The surface this nanobody covered on its target, a DUF3168 domain-containing protein from Micrococcaceae, was a set of β-strands and adjoining loops, with both hydrophobic side chains and backbone exposed. Nothing was tested at the bench: the structures and all effects on binding are model predictions.

Target: MDADLELFLTGFIRSELALIGTPVTQGVFVSNAFPADARPKLVVVMDNGGPSTSIITSQPSVGITVMAGDDPSQGAEAKELARLVKMIVKDSARADPGNPVAAVLNSSGPFRITEEGGQPSYYLTFELAVVGQPFE

Starting nanobody: QVQLQESGGGLVQAGGSLRLSCAASGSNGPVFKDGWYRQAPGKEREQVAGITSKGWTSYADSVKGRFTISRDNDTVYLQMNSLKPEDTAVYYCAALYFNPEYPDELDLYWGQGTQVTVSS

A model of the two together, with the target as the first chain:
């Protein structure tokens, strides 16, 4: 269930960024885990948990870290990428086969993450309504 | 400013238990999210558990059912049961706080790390 949500969102974000096709969206690594090697642009999606509302529905919180650039004093590219990712995820509730997202209930950010020596990064959070598959 | 200090690591036989603690000191805005991460040599750093400001928890698949994250005021815990040799790593606590001066910023802090070694 939770792995399906991260799989859906990473795939959705990756394909929507490709469709936008601007310099800021080029070369973005989208994953549900931080890679061991440095990447110029990175979007990491994590399910932060949340309440189940029925056997097949839940309201998880999803956190997304967006990183770009190599100079901590230069955050404009990471902020623009984060704004695009926010827009993409806010539009993710579509009537497509296999889409677990029924609605985007809330979104916050982009919050600038301050870490000494770190790549410029921003954090987004979303509260989603999700429909899962029943067990058989 | 916040300082995070881990404790509770050590050497344990497979099947055993450890409880890690992460004590926060100093001041910042309210906590946004806490987490435990681990890194074995030559491997990527992975989140093993997280807890939101509302108390919702999440776990890596490799530790679900064995590890439990909790928070009591300024201390975050990781209870690790049924430990396996593949759980051997340096464990780090991390915390995101709202910046007290800039409401659209989060401050990320890391602990120094504590070694957990699980022998077979």
């Amino acid at each position: 269930m939770d792995a399906d949500l991260e799989l859906f969102l990473t795939g959705f974000i990756r394909s929507e960024l490709a469709l936008i096709g601007t310099p800021v969206t080029q070369g973005v690594f989208v994953s549900n885990a931080f890679p061991a090697d440095a990447r110029p642009k990175l979007v990491v999606v994590m399910d932060n948990g949340g309440p189940s509302t029925s056997i097949i529905t839940s309201q998880p919180s999803v956190g997304i870290t967006v990183m770009a650039g190599d100079d901590p004093s230069q955050g404009a590219e990471a902020k623009e990428l984060a704004r695009l990712v926010k827009m993409i995820v806010k539009d993710s509730a579509r009537a497509d086969p296999g889409n677990p997202v029924a609605a985007v209930l809330n979104s916050s950010g982009p919050f600038r993450i301050t870490e000494e020596g770190g790549q410029p990064s921003y954090y987004l959070t979303f509260e989603l309504a999700v429909v899962g598959q029943p067990f058989e | 400013q916040v300082q995070l200090q881990e404790s509770g690591g050590g050497l344990v036989q497979a099947g055993g238990s450890l409880r890690l603690s992460c004590a926060a000191s100093g001041s910042n805005g309210p906590v946004f999210k806490d987490g435990w991460y681990r890194q074995a040599p030559g491997k990527e750093r992975e989140q093993v558990a997280g807890i939101t400001s509302k108390g919702w928890t999440s776990y890596a698949d490799s530790v679900k059912g064995r590890f439990t994250i909790s928070r009591d005021n300024d201390t975050v815990y990781l209870q690790m049961n049924s430990l396996k040799p593949e759980d051997t790593a340096v464990y780090y606590c991390a915390a995101l706080y709202f910046n007290p001066e800039y409401p659209d910023e989060l401050d990320l802090y890391w602990g120094q790390g504590t070694q957990v070694t699980v022998s077979s």

Numbering is sequential along each chain, with no antibody scheme. Each step was compared with the reference, the best design up to then.

Step 1, F98W in CDR3, was predicted to improve binding and became the reference. Both rings lay against target F111, so the broader indole probably covered that aromatic side chain better.

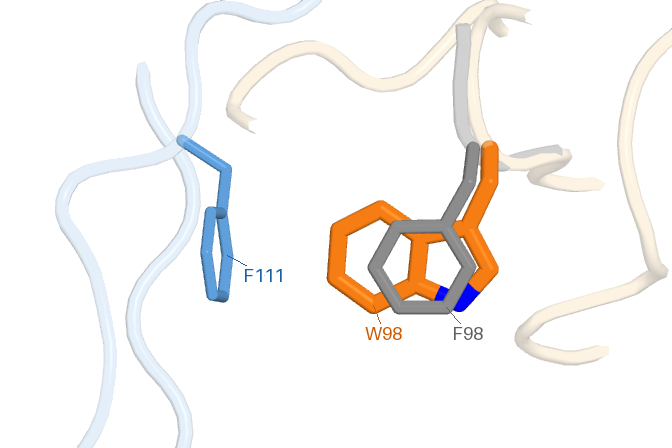
F98W beside target F111, with the old side chain gray, the new one orange and target residues blue. These views use one predicted model apiece and draw its polar contacts as dashes; the text follows the consensus of the predictions, so the two can differ.

Step 2 paired F32A in CDR1 with W98Y and left predicted binding about level, so the reference stayed. Tyrosine still met target F111, while alanine gave up the contacts with target Y123 and T125, suggesting that a ring at 32 was dispensable.

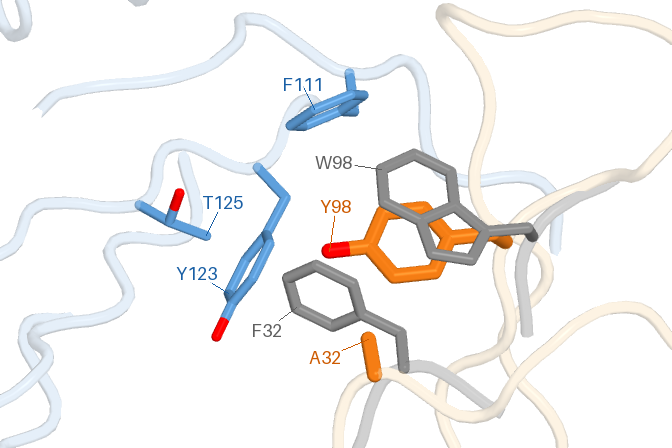
F32A and W98Y with target F111, Y123 and T125.

In step 3, S53G in CDR2 and D107Q in CDR3 improved modelled binding, and both were kept. Position 53 had no lasting contact either way, and 107 only grazed target T114 before and after. Binder L106 did gain another hydrogen bond to T114, though this step could not assign it to either change.

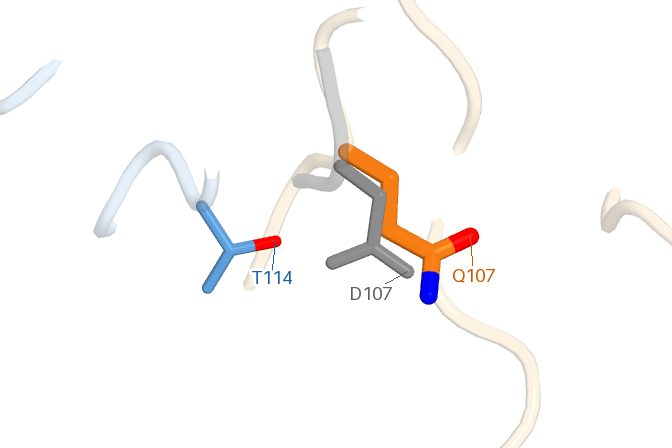
D107Q next to target T114.

Step 4 combined S58D in CDR2 with L96H in CDR3, sharply impaired predicted binding, and was dropped. Serine had hydrogen-bonded to the backbone of target D47 and rested against N48; aspartate did neither. Histidine traded target Y123 for I113 and a bond to the T114 backbone. The pose shifted, and binder K33 lost its hold on target N48.

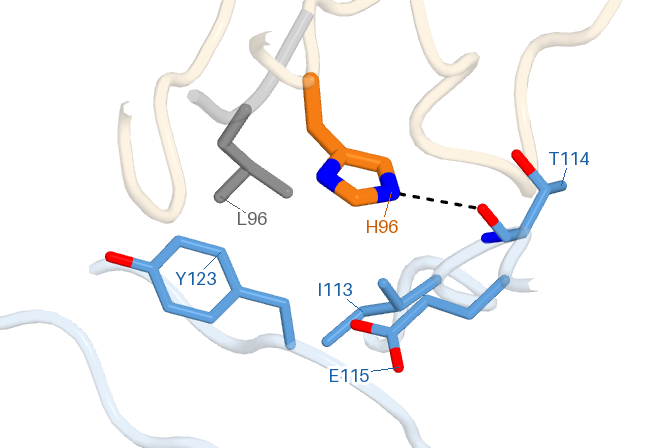
L96H among target I113, T114, E115 and Y123.

L96H returned with L108V in step 5, and the pair was predicted to impair binding severely. In the reference, L96 touched target Y123, while L108 lay against target I113 and E115 and paired backbones with T114. The discarded variant could not be placed reliably, so its contacts were unknown.

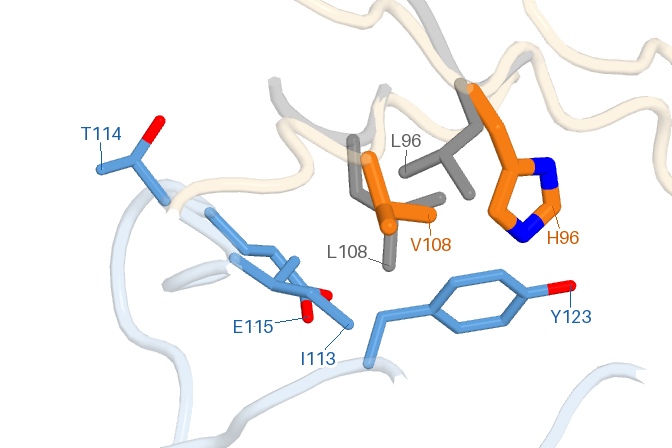
L108V and L96H laid onto the reference pose, with target I113, T114, E115 and Y123.

Step 6, the reversal Q107D, impaired computed binding, so glutamine stayed. Contact with target T114 remained marginal, but binder L106 lost its extra hydrogen bond. Since G53 was still present, this isolated a benefit at 107, perhaps from removing the negative charge.

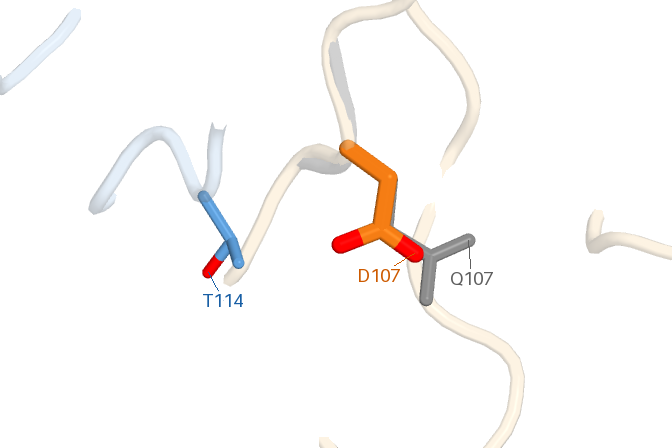
Q107D beside target T114.

D104Y and L108I, both in CDR3, made up step 7 and were rejected for greatly impairing predicted binding. The original residues had formed backbone hydrogen bonds with target R112 and T114, respectively. No trustworthy pose emerged. As in step 5, a β-branched residue at 108 might have fitted badly, but neither was tried alone.

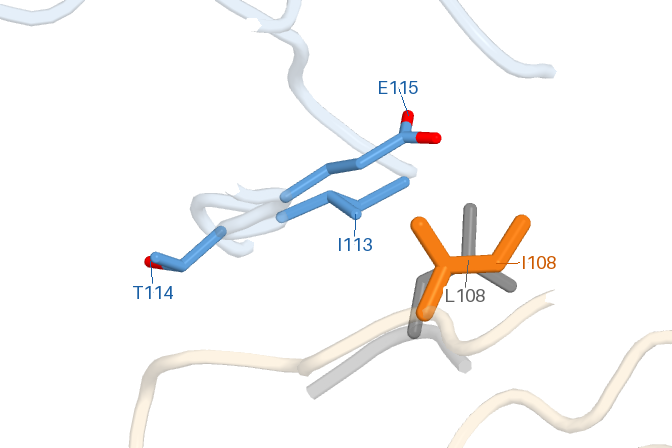
L108I with target I113, T114 and E115.

In step 8, L96F alone strongly impaired modelled binding, and leucine was retained. Phenylalanine still touched target Y123, and binder T52 gained contact with target N48, so the contacts did not explain the loss. Alongside the histidine variants, it hinted that this spot accommodated rings poorly.

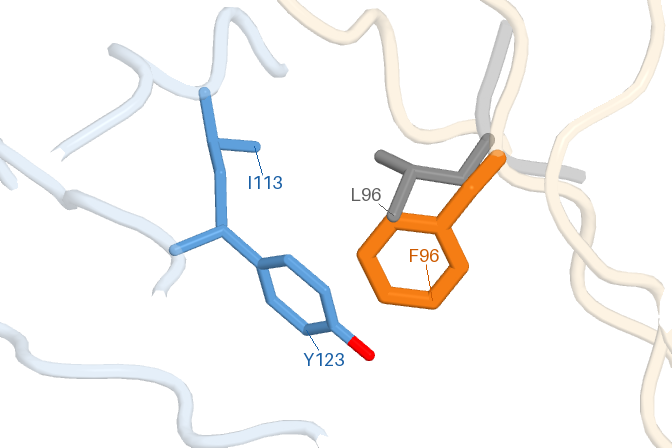
L96F near target I113 and Y123.

Step 9, F32L, was expected to improve binding and gave a new reference. Leucine kept target Y123 and released T125, while binder L106 picked up target I113. A smaller hydrophobic residue may have let the patch settle better, even though binder E44 and E105 lost contacts.

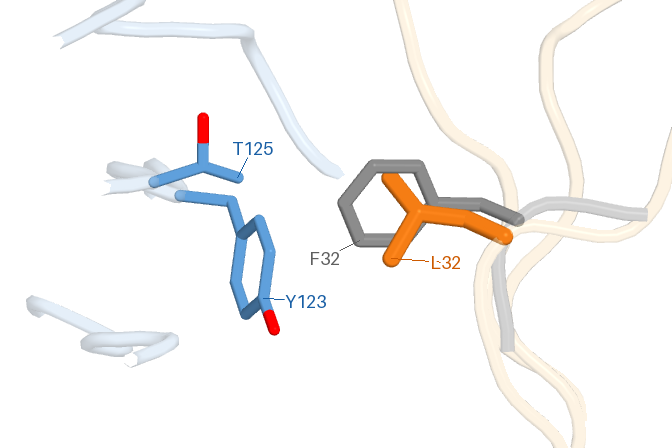
F32L with target Y123 and T125.

With S58L in step 10, predicted binding was badly impaired, and the change was discarded. Leucine still reached target N48, but had no hydroxyl to bond with the D47 backbone.

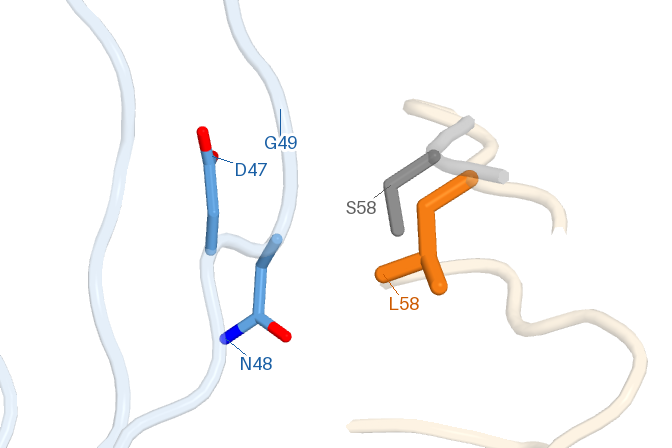
S58L beside target D47, N48 and G49.

Step 11, S58R, also heavily impaired computed binding, leaving serine in place. Arginine formed a salt bridge with target E6 and touched M46, but lost serine's contacts, and binder K33 and Y37 lost packing too. All three replacements at 58 had removed the bond to target D47, which argued for a small hydrogen-bond donor there.

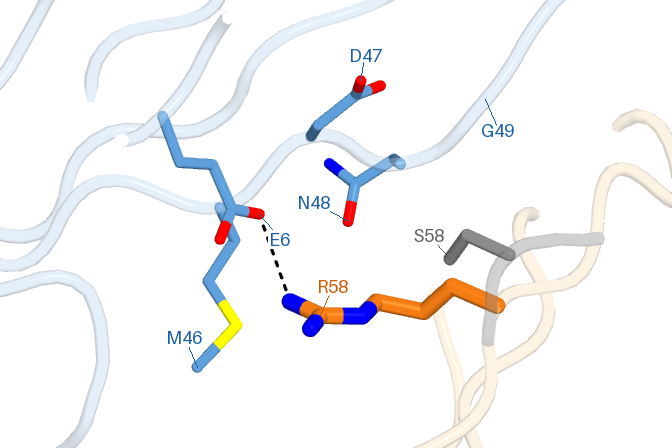
S58R with target E6, M46, D47, N48 and G49.

Step 12 put L106F into CDR3, was predicted to impair binding substantially, and was not kept. The backbone bonds survived, as did packing against target F111 and Y123. However, contact with target I113 vanished and binder W98 came off F111, possibly crowded by the new ring.

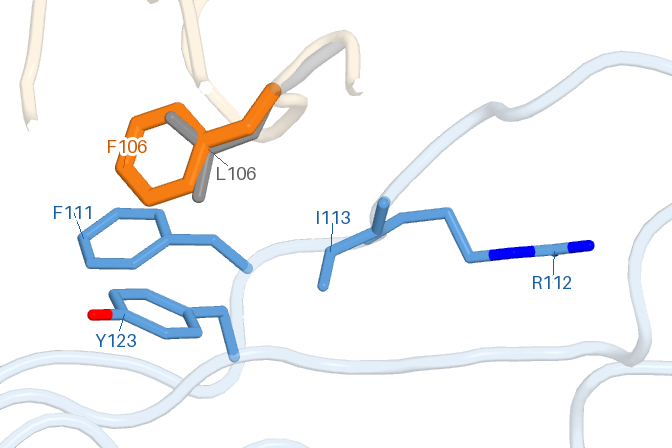
L106F among target F111, R112, I113 and Y123.

T57D in CDR2 and L106I together impaired modelled binding in step 13, and the reference stood. Either residue at 57 only brushed target N48 and G49. Isoleucine, like phenylalanine, kept the backbone bonds but missed target I113. Leucine's shape therefore seemed to matter, although the aspartate could have contributed.

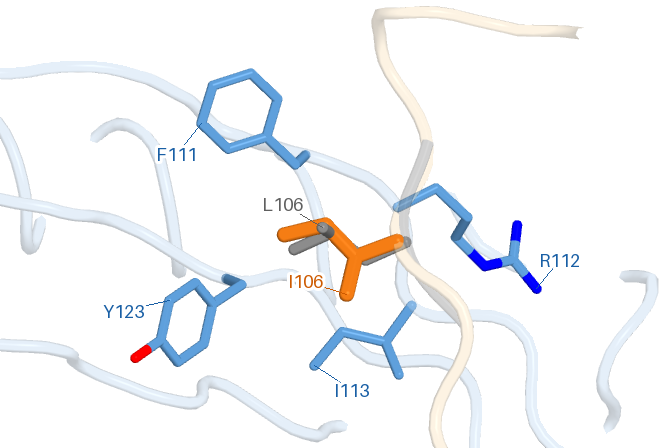
L106I with target F111, R112, I113 and Y123.

Step 14, Q107T, made no appreciable difference to predicted binding and was not adopted. Threonine skimmed target T114 just as glutamine had, consistent with either neutral residue serving.

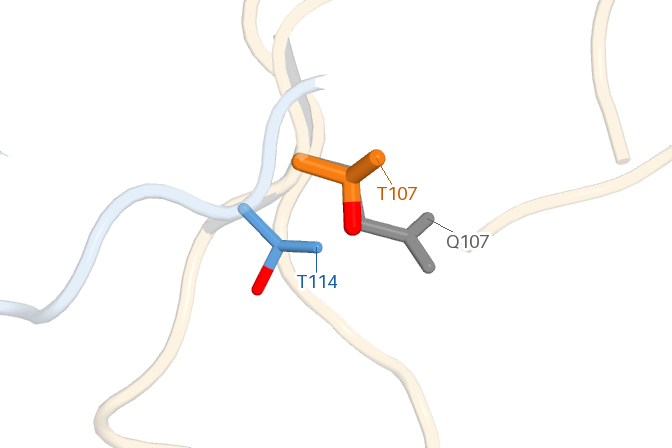
Q107T next to target T114.

In step 15, Q107Y with L108R was predicted to improve binding, and both entered the reference. Tyrosine packed against target T114, which glutamine had hardly reached. Arginine preserved leucine's packing and backbone pairing, as its long aliphatic stem allows, and added a hydrogen bond to target T65 and a salt bridge with E115. Binder L96 and W110 gained packing, while L106 lost its extra hydrogen bond. Either change, or both, could have supplied the gain.

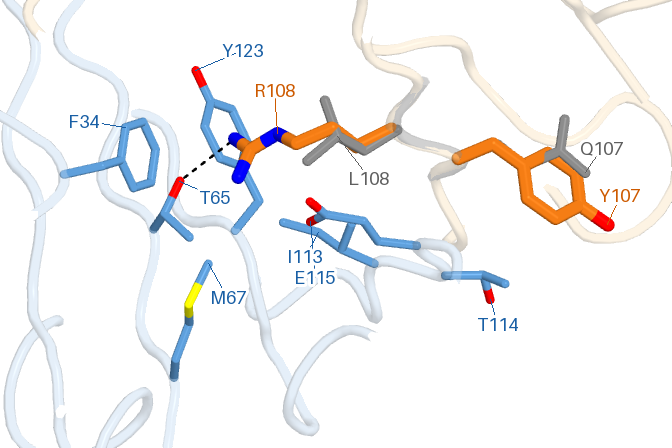
L108R and Q107Y with target F34, T65, M67, I113, T114, E115 and Y123.

Computed binding was essentially unchanged by step 16, W56V in CDR2, so tryptophan stayed. Valine touched target G49 in place of G50 and P51, suggesting that this stretch did not need a large ring.

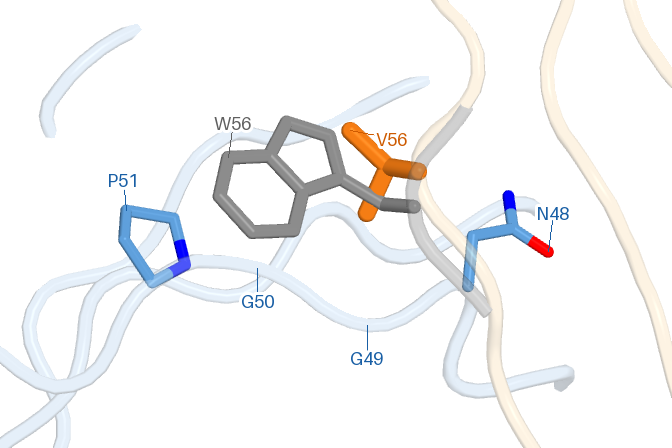
W56V beside target N48, G49, G50 and P51.

The best design came from step 15 and carried F32L, S53G, F98W, D107Y and L108R. It was predicted to bind far better than the start, with a confidently modelled interface.

Final nanobody: QVQLQESGGGLVQAGGSLRLSCAASGSNGPVLKDGWYRQAPGKEREQVAGITGKGWTSYADSVKGRFTISRDNDTVYLQMNSLKPEDTAVYYCAALYWNPEYPDELYRYWGQGTQVTVSS

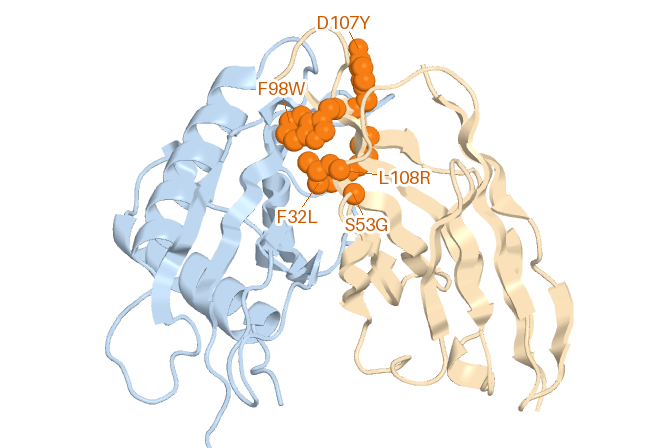
The final complex, with the target pale blue, the binder pale orange and side chains that differ from the start as orange spheres.

For this target, the predictions favored a CDR3 that paired its backbone with target R112 and T114, surrounded by hydrophobic side chains covering target F111, I113 and Y123. On the binder, that meant leucine at 32, 96 and 106 and tryptophan at 98. Tyrosine at 107 and arginine at 108 were favored as a pair, with the positive charge facing target E115. Around target D47 and N48, the preferred design used binder S58 and K33 for hydrogen bonds, while position 56 tolerated a smaller hydrophobic residue. The predictions argued against rings at 96 or 106, aspartate at 107, and bulky or charged replacements for S58. They also cast doubt on β-branched residues at 106 and 108, though these only appeared alongside other changes.